# Recognition of a ferredoxin subunit by an antibody Fv

Target, the non-heme iron oxygenase ferredoxin subunit of Mesorhizobium sp. YM1C-6-2: MAEENTAGAAPEWVLAAGAHALASEDAMRFTHGGKCIAVYNLSGSFYATSGICTHEHAFMSEGYIDGETVECPLHQGLFNIRTGAALSPPVTKNLQTFKTKVENGQVYVLVE

Starting Fv, heavy and light variable domains: VH: EVQLVESGGGLVQPKGSLKLSCAASGFYIEGSTMNWVRQAPGKGLEWVARIRSKSENFVTYYADSVKDRFTISRDDSQSMLYLQMNNLKTEDTAMYYCVRFPMGYWGQGTSVTVSS VL: DIQMTQSPASLSASVGETVTITCRASGNLGTKVAWFQQKQGKSPQLLVYNSRYLADGVPSRFSGSGSGTQYSLKINSLQPEDFGSYYCQHYNQTPYTFGGGTKLEIK

In silico complex, binder last:
Amino acid sequence: MAEENTAGAAPEWVLAAGAHALASEDAMRFTHGGKCIAVYNLSGSFYATSGICTHEHAFMSEGYIDGETVECPLHQGLFNIRTGAALSPPVTKNLQTFKTKVENGQVYVLVE
Amino acid sequence: EVQLVESGGGLVQPKGSLKLSCAASGFYIEGSTMNWVRQAPGKGLEWVARIRSKSENFVTYYADSVKDRFTISRDDSQSMLYLQMNNLKTEDTAMYYCVRFPMGYWGQGTSVTVSS
Amino acid sequence: DIQMTQSPASLSASVGETVTITCRASGNLGTKVAWFQQKQGKSPQLLVYNSRYLADGVPSRFSGSGSGTQYSLKINSLQPEDFGSYYCQHYNQTPYTFGGGTKLEIK
Repeated sequence: MAEENTAGAAPEWVLAAGAHALASEDAMRFTHGGKCIAVYNLSGSFYATSGICTHEHAFMSEGYIDGETVECPLHQGLFNIRTGAALSPPVTKNLQTFKTKVENGQVYVLVE
Repeated sequence: EVQLVESGGGLVQPKGSLKLSCAASGFYIEGSTMNWVRQAPGKGLEWVARIRSKSENFVTYYADSVKDRFTISRDDSQSMLYLQMNNLKTEDTAMYYCVRFPMGYWGQGTSVTVSS
Repeated sequence: DIQMTQSPASLSASVGETVTITCRASGNLGTKVAWFQQKQGKSPQLLVYNSRYLADGVPSRFSGSGSGTQYSLKINSLQPEDFGSYYCQHYNQTPYTFGGGTKLEIK
């Protein structure tokens, strides 16, 4: 088997945004180590998932947020923001999730 | 392809009742929040009712103008949305649209006329 | 209930001009605002969601902006097919109220 070591293999906390810069029920995205990551603010609780829909290459940060769900902007696929769970066709594969924390008014995402 | 087709409109007398239907296809209705929106002739848009998905316990919401007279419901197994309209008033005269918000899927509407 | 005050109620413009339609909310809506176009005799069509994102297939001459209580729809370089009615709507909390509409007419 080939060695599967990739860029960014060691986990690190990456600064995503100021906590006040992202409105409630809104999202943003950033790239780190080749990964696109979406960050969501749900009433002061921050969550992070893979930033690319598992069905089509669409940005989840541009999805429609309704409560704890986000809809892929290209298709009607739904995901749970907190868990990444695929909730409806056409999506069947979950979004990867990432841990978040808020320190000194800044939102960090643990990127593995 | 997403399609929403309303039916059941027509002419009805004041204080009468009418039940509208909306057949949905091309998407997974069970995961979707569904709405009715109406437009009186020559007027703007008015939101009427909303029903949340199964995962949100089918919670319903109504505009004050229709509260206690209209009932929104759904049958996910048949991909149907309904609006039961009771105690109709002339002010309820409108084109009624079935709408999957916020992604902008609207039916073509069904016309309701409430007239003596 | 949060009310949407849309202005202007009607607007005349020429092809090639740039126009802006505004909505003011009676309470904070964050980014939960949509814009719709309705051509005469047709169902409304989504243009903008989340105050700023274009719906799929909408030309880039349309743009939305705003947050909090002030929102705008801008149409650059008007085309003949852009004439019709425009509505804002919030979907922050029920009731999901619409603005009163703007009729955009050819000058």

The site was an acidic surface of strands and loops. The heavy chain faced target Asp66, Glu71, Gln76 and the stretch from Leu87 to Pro89, while the light chain faced Glu25, Asp26 and Glu62. Both met the ring of target Tyr64. Numbering is sequential along each chain, and residues labelled heavy or light belong to the antibody.

Every structure and outcome described here was computed rather than measured. Each step altered the parent sequence, the best design up to that point, and its substitutions were kept only if predicted binding improved.

## Step 1: heavy Ser53→Gln and Gly104→Arg

Heavy Ser53→Gln with Gly104→Arg was predicted to be an improvement on the parent sequence. Neither original residue had held a steady contact. Heavy Gln53 only grazed target Asp66 and Thr69, but heavy Arg104 lay against Tyr64, formed a salt bridge with Glu71 and hydrogen-bonded to the backbone of Cys72, Pro73 and His75.

Arginine's guanidinium group can serve a carboxylate and several carbonyls at once, which probably outweighed heavy Tyr105 losing its hold on target Gln76. Both substitutions were carried forward.

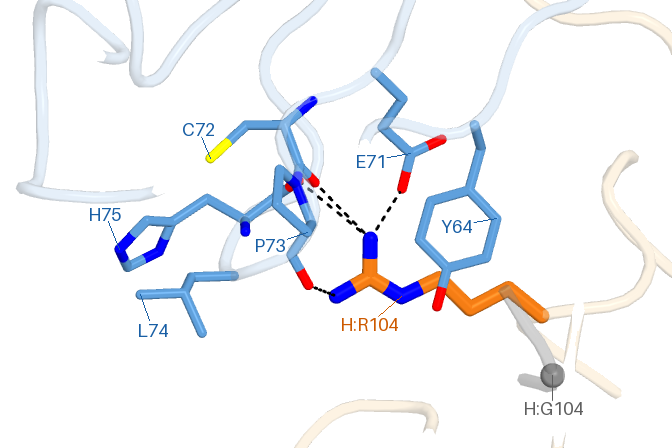
Heavy Gly104→Arg beside target Tyr64 and Glu71 to His75, with the old residue in gray, the new in orange and the target's residues in blue. In every panel, a dashed line is a polar contact in that particular model; some don't hold up in repeat predictions, and the text doesn't count them.

## Step 2: heavy Arg52→Lys and light Asn50→Asp

With heavy Arg52→Lys and light Asn50→Asp, predicted binding deteriorated sharply relative to the parent sequence. The lysine preserved the salt bridge to target Asp66. The aspartate, however, replaced a hydrogen bond to target Asp26 with a close approach of two negative charges, and the antibody shifted on the site. Repulsion was the likelier cause, although it was not tested alone.

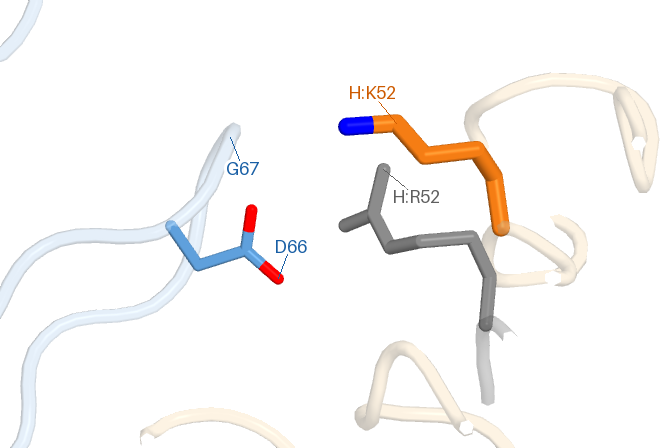
Heavy Arg52→Lys near target Asp66 and Gly67.

## Step 3: heavy Arg104→Asn and light Asn50→His

Owing to heavy Arg104→Asn and light Asn50→His, the modelled complex weakened. The histidine kept the hydrogen bond to target Asp26 and added packing there. The short, neutral asparagine merely brushed Tyr64 and Glu71, giving up the salt bridge and backbone hydrogen bonds. This supported the inference that heavy position 104 needed both reach and charge.

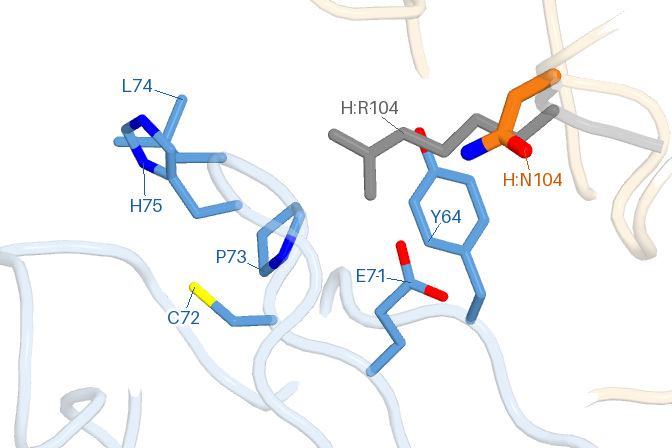
Heavy Arg104→Asn with target Tyr64 and Glu71 to His75.

## Step 4: heavy Phe101→Tyr and light Thr31→Asn

Heavy Phe101→Tyr with light Thr31→Asn brought essentially no predicted change from the parent sequence. Either aromatic ring rested against target Asp66, and either light-chain residue stayed at the fringe of Asp26. Heavy Arg50 lost its salt bridge to Asp66 without evident cost, perhaps because heavy Arg52 still paired with that carboxylate.

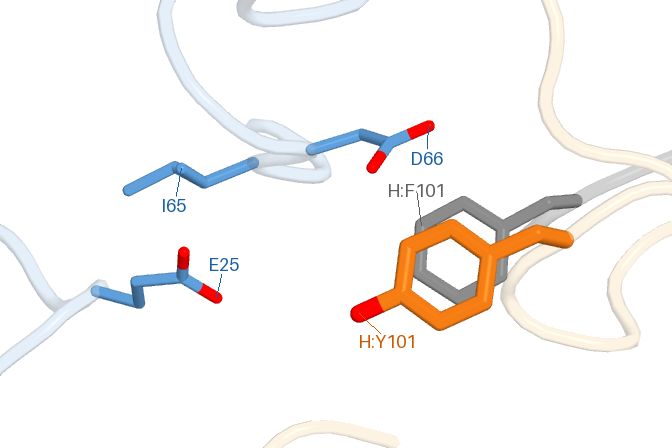
Heavy Phe101→Tyr near target Glu25, Ile65 and Asp66.

## Step 5: heavy Thr33→Arg and Phe101→Leu

After heavy Thr33→Arg and Phe101→Leu, computed binding deteriorated. Where threonine had made a hydrogen bond to target Asp66, arginine made a salt bridge and reached the backbone, but the existing bridge from heavy Arg52 disappeared. The leucine left Asp66 and only skimmed Tyr64. A third arginine may simply have competed for one carboxylate, while the smaller leucine failed to replace the ring's packing.

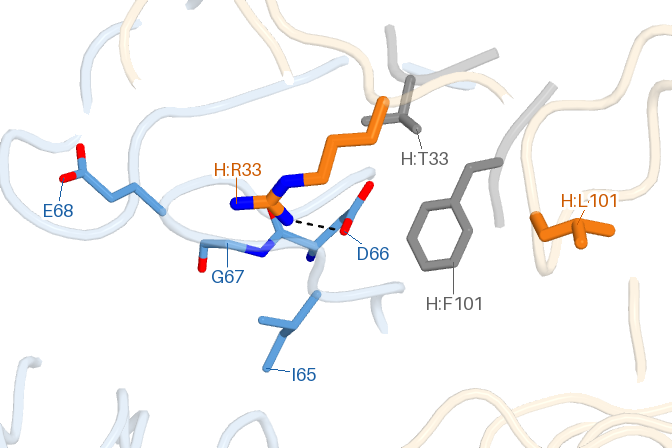
Heavy Thr33→Arg and Phe101→Leu beside target Ile65 to Glu68.

## Step 6: heavy Tyr28→Val and Arg50→Trp

Heavy Tyr28→Val and Arg50→Trp left the predicted complex far weaker. The tyrosine had covered target Leu87 and Ser88, and the arginine had paired with Asp66. The variant could not be placed reliably on the target, so its contacts were unknown. Lost packing or the bulk of tryptophan might have contributed, since losing that salt bridge had been tolerated in step 4.

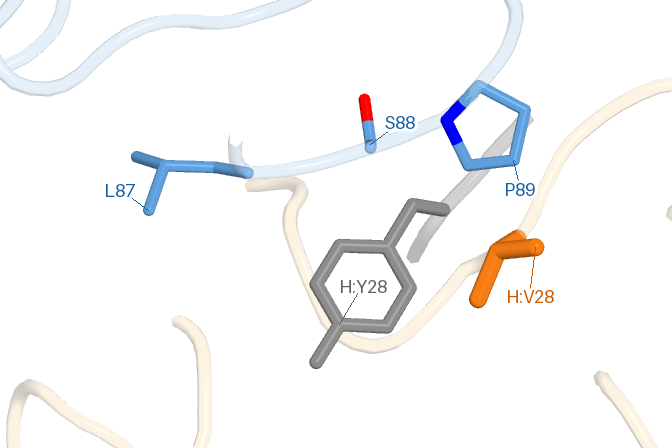
Heavy Tyr28→Val with target Leu87, Ser88 and Pro89.

## Step 7: heavy Phe101→Gly and light Tyr49→Phe

Heavy Phe101→Gly with light Tyr49→Phe was a large predicted regression from the parent sequence. Again no dependable binding mode emerged. Glycine removed the ring that had leaned on target Asp66 and may have loosened the third heavy-chain loop. Phenylalanine lacked the hydroxyl with which light Tyr49, lying against Glu62 and Tyr64, had bonded to the Glu62 backbone. The two effects could not be separated.

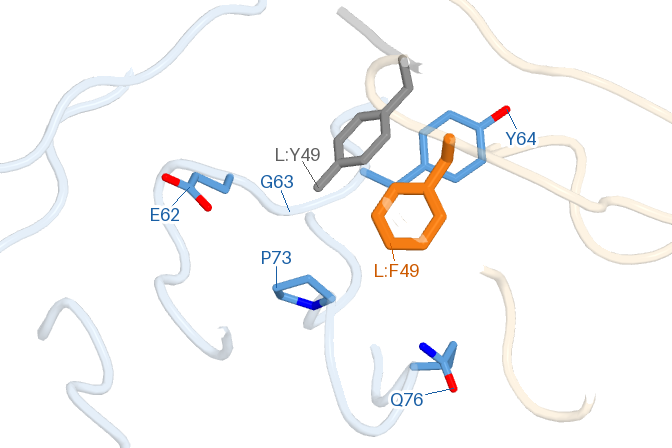
Light Tyr49→Phe near target Glu62, Tyr64 and Pro73.

## Step 8: heavy Gly31→Tyr and Thr33→Ser

With heavy Gly31→Tyr and Thr33→Ser, predicted binding improved. The glycine had scarcely reached target Leu78, whereas the tyrosine settled against Leu87, a natural nonpolar partner for an aromatic ring. The serine retained the hydrogen bond to Asp66 and added another through its own backbone.

Elsewhere, heavy Arg104 and Tyr105 gained contacts with target Glu71, while heavy Gly26 and Phe27 released Gln76. Either substitution could have supplied the benefit, and both entered the parent sequence.

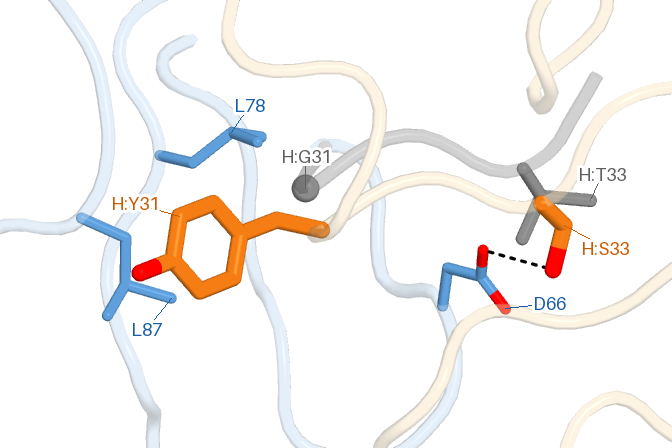
Heavy Gly31→Tyr and Thr33→Ser with target Asp66, Leu78 and Leu87.

## Step 9: heavy Pro102→Val and light Gly30→Ile

Under heavy Pro102→Val and light Gly30→Ile, the modelled complex held about as before. Valine, similar to proline in size and nonpolar character, took over its contact with target Tyr64. Isoleucine grazed Ala23 where glycine had made no steady contact, apparently burying too little surface to matter.

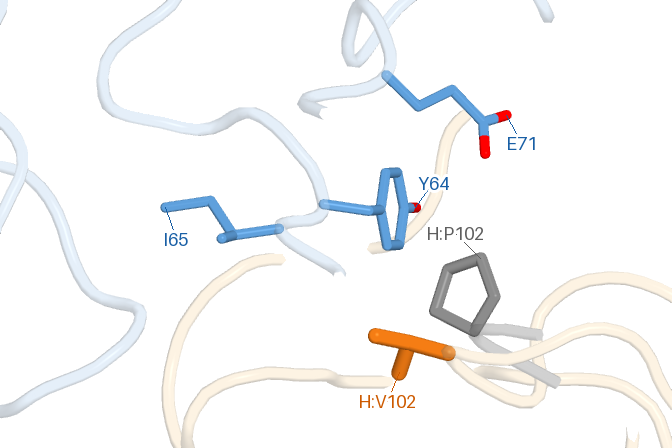
Heavy Pro102→Val beside target Tyr64, Ile65 and Glu71.

## Step 10: heavy Phe101→Tyr and light Tyr96→Phe

Heavy Phe101→Tyr with light Tyr96→Phe was predicted to bind much like the parent sequence. The heavy-chain ring still lay against target Asp66, and light position 96 had no lasting target contact in either form. Neither the added hydroxyl nor the deleted one had a partner on the target.

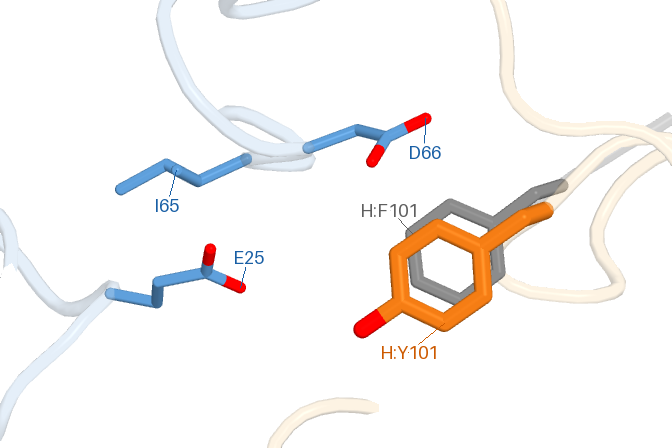
Heavy Phe101→Tyr with target Glu25, Ile65 and Asp66.

## Step 11: heavy Tyr31→Arg and Pro102→Lys

With heavy Tyr31→Arg and Pro102→Lys, computed binding deteriorated greatly. Arginine maintained contact with target Leu87 and added a hydrogen bond to its backbone, while lysine still met Tyr64. Heavy Arg104 lost its packing against Glu71, but the contact changes hardly explained so large a decline. Neither new charge found a salt bridge, so the cost of shielding them from water was one possibility.

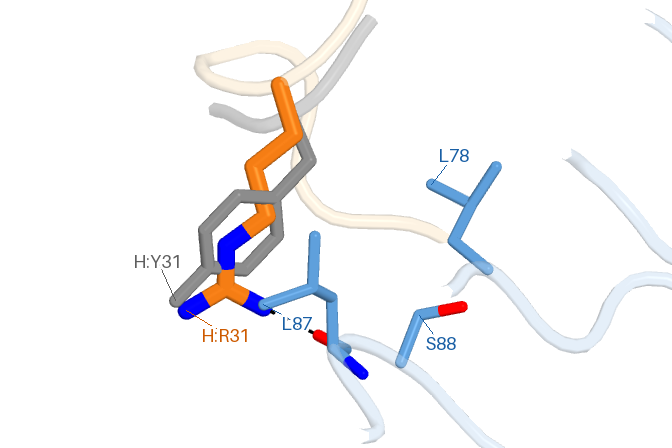
Heavy Tyr31→Arg near target Leu78, Leu87 and Ser88.

## Step 12: heavy Phe101→Tyr and light Thr31→Asn

Heavy Phe101→Tyr and light Thr31→Asn, now made in the newer parent sequence, left the predicted complex about as stable as before. The ring remained against target Asp66. Light Thr31 had by this stage acquired a hydrogen bond to Asp26, which asparagine lost, while light Lys32 gained one to the Ser24 backbone. The exchange appeared roughly even.

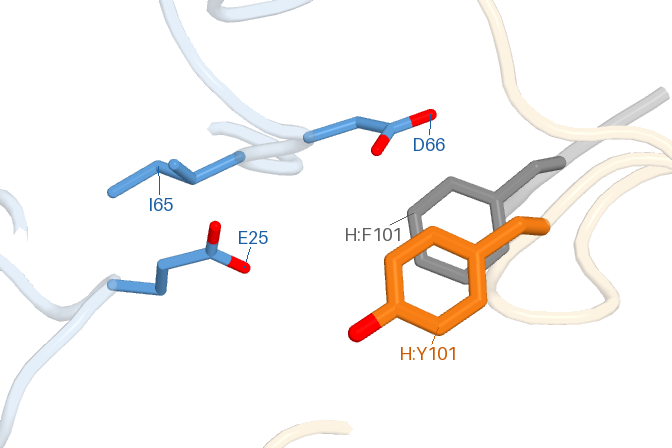
Heavy Phe101→Tyr beside target Glu25, Ile65 and Asp66.

## Step 13: heavy Tyr28→Leu and Pro102→Phe

Heavy Tyr28→Leu with Pro102→Phe made no appreciable difference to predicted binding. Leucine kept the contact with target Ser88 but not Pro89, and phenylalanine lost the proline's steady contact with Tyr64. Light Lys32 again bonded to the Ser24 backbone. Neither the aromatic ring at heavy 28 nor the packing at heavy 102 seemed indispensable.

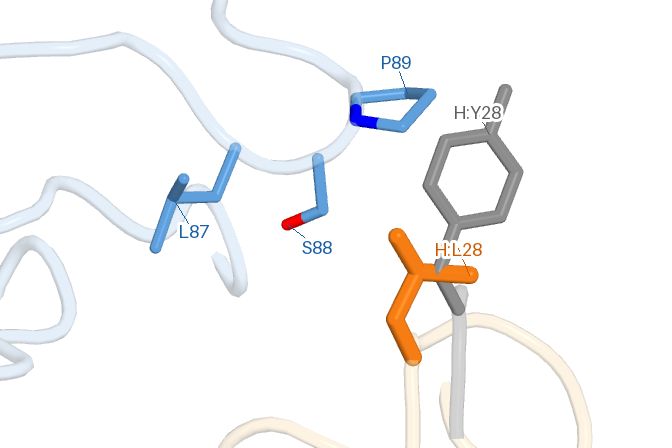
Heavy Tyr28→Leu with target Leu87, Ser88 and Pro89.

## Step 14: heavy Ser32→Gln and light Tyr49→Phe

After heavy Ser32→Gln and light Tyr49→Phe, modelled binding fell below that of the parent sequence. Glutamine pressed against target Leu78, which serine had only brushed. Phenylalanine lost the Glu62 backbone bond and exchanged Tyr64 for Pro73, while heavy Arg104 lost contact with Tyr64 and the Cys72 backbone. Together with step 7, this suggested that the tyrosine hydroxyl helped position the interface, though it was never removed alone.

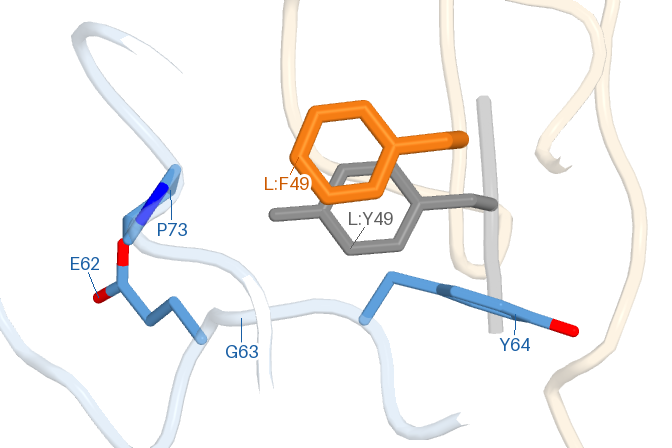
Light Tyr49→Phe beside target Glu62, Gly63, Tyr64 and Pro73.

## Step 15: heavy Tyr28→Phe and light Tyr53→Asn

Owing to heavy Tyr28→Phe and light Tyr53→Asn, the computed complex weakened. Phenylalanine preserved the packing against target Ser88 and Pro89 and added a backbone hydrogen bond to Ser88. Asparagine largely vacated the surface of Glu62 that the light-chain ring had covered. Heavy Arg104 also lost its bonds to the Cys72 and Pro73 backbone, and these losses plausibly outweighed new contacts at Glu71 and Gln76.

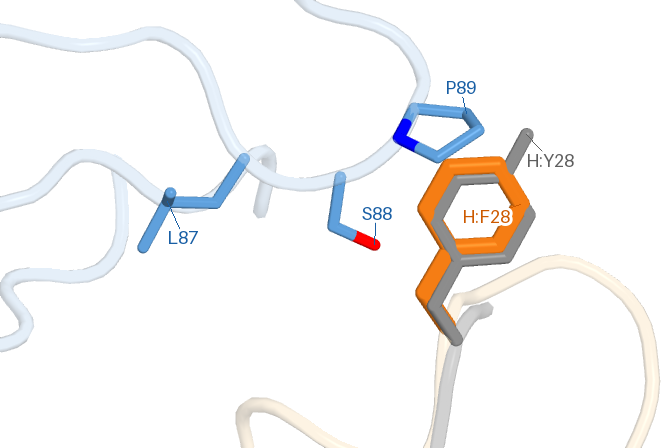
Heavy Tyr28→Phe near target Leu87, Ser88 and Pro89.

## Step 16: heavy Arg100→Lys and light Thr31→Ser

Heavy Arg100→Lys with light Thr31→Ser was predicted to be on a par with the parent sequence. Lysine preserved the salt bridge to target Glu71, suggesting that a positive charge sufficed there. Serine dropped the hydrogen bond to Asp26, and light Lys32 gained one to the Ser24 backbone, as in step 12.

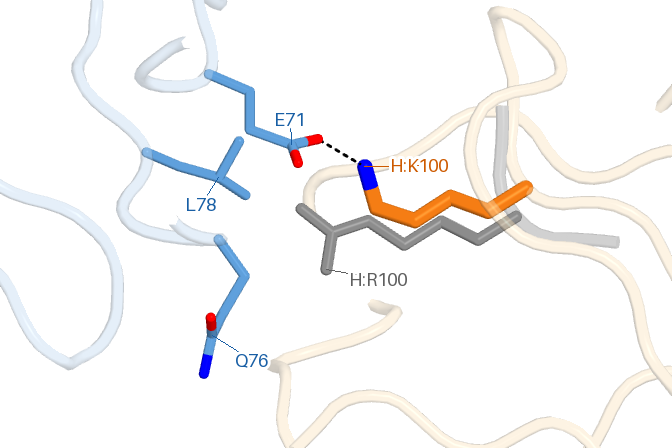
Heavy Arg100→Lys with target Glu71, Gln76 and Leu78.

## Step 17: heavy Tyr31→Val and Tyr105→Phe

With heavy Tyr31→Val and Tyr105→Phe, predicted binding deteriorated. Valine still touched target Leu87, though with a smaller side chain. Phenylalanine could not keep the hydrogen bond to Glu71 and lay against Gln76 instead. Hydrogen bonds from heavy Ser33 to Asp66 and from heavy Arg104 to Cys72 also lapsed, so a thinner polar network may have accounted for the decline.

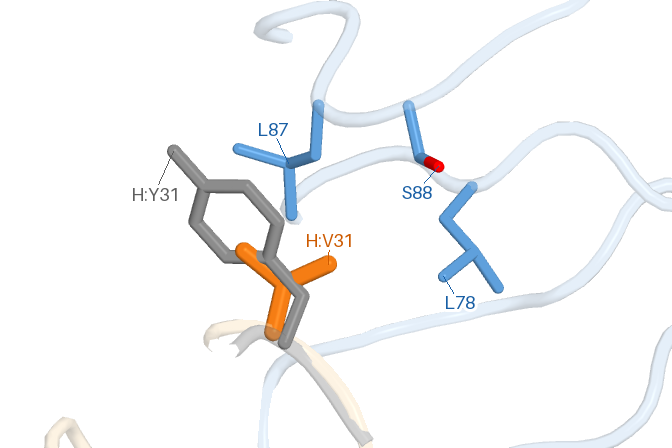
Heavy Tyr31→Val beside target Leu78, Leu87 and Ser88.

## The resulting design and the demands of the site

The best design was that of step 8, carrying heavy Gly31→Tyr, Thr33→Ser, Ser53→Gln and Gly104→Arg with an unchanged light chain. It was predicted to bind far better than the starting Fv, although its interface was modelled with only moderate confidence.

Final sequence: VH: EVQLVESGGGLVQPKGSLKLSCAASGFYIEYSSMNWVRQAPGKGLEWVARIRQKSENFVTYYADSVKDRFTISRDDSQSMLYLQMNNLKTEDTAMYYCVRFPMRYWGQGTSVTVSS VL: DIQMTQSPASLSASVGETVTITCRASGNLGTKVAWFQQKQGKSPQLLVYNSRYLADGVPSRFSGSGSGTQYSLKINSLQPEDFGSYYCQHYNQTPYTFGGGTKLEIK

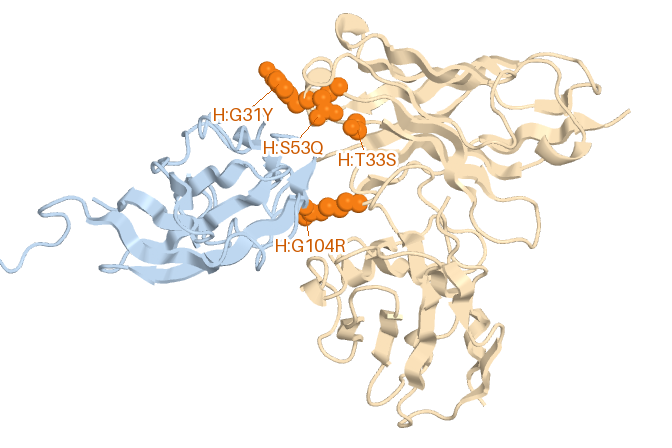
The whole final complex, with the target in pale blue, the antibody in pale orange and the side chains that differ from the start as orange spheres.

The predictions favored well-placed partners for the target's carboxylates. Glu71 was best served by arginine at heavy 104, which also reached Tyr64 and the Cys72 and Pro73 backbone, by arginine or lysine at heavy 100, and by tyrosine at heavy 105. Asp66 suited the arginines at heavy 50 and 52, a small hydroxyl residue at heavy 33 and an aromatic ring at heavy 101. Asp26 suited a neutral hydrogen-bond donor at light 50, alongside light Arg52.

Around these, the models favored tyrosine at heavy 31 against Leu87, a sizeable hydrophobic residue at heavy 28 against Ser88, and tyrosines at light 49 and 53 by Glu62. Heavy 102 tolerated several nonpolar residues.

Since substitutions always came in pairs, the warnings remained inferences. Predicted binding suffered in designs that placed an acid beside Asp26, crowded Asp66 with another arginine or a tryptophan, shortened heavy 101 or 104, or removed hydroxyls bonded to Glu62 or Glu71. Despite the acidity of the site, the predictions also argued against adding positive charges where no carboxylate was there to receive them.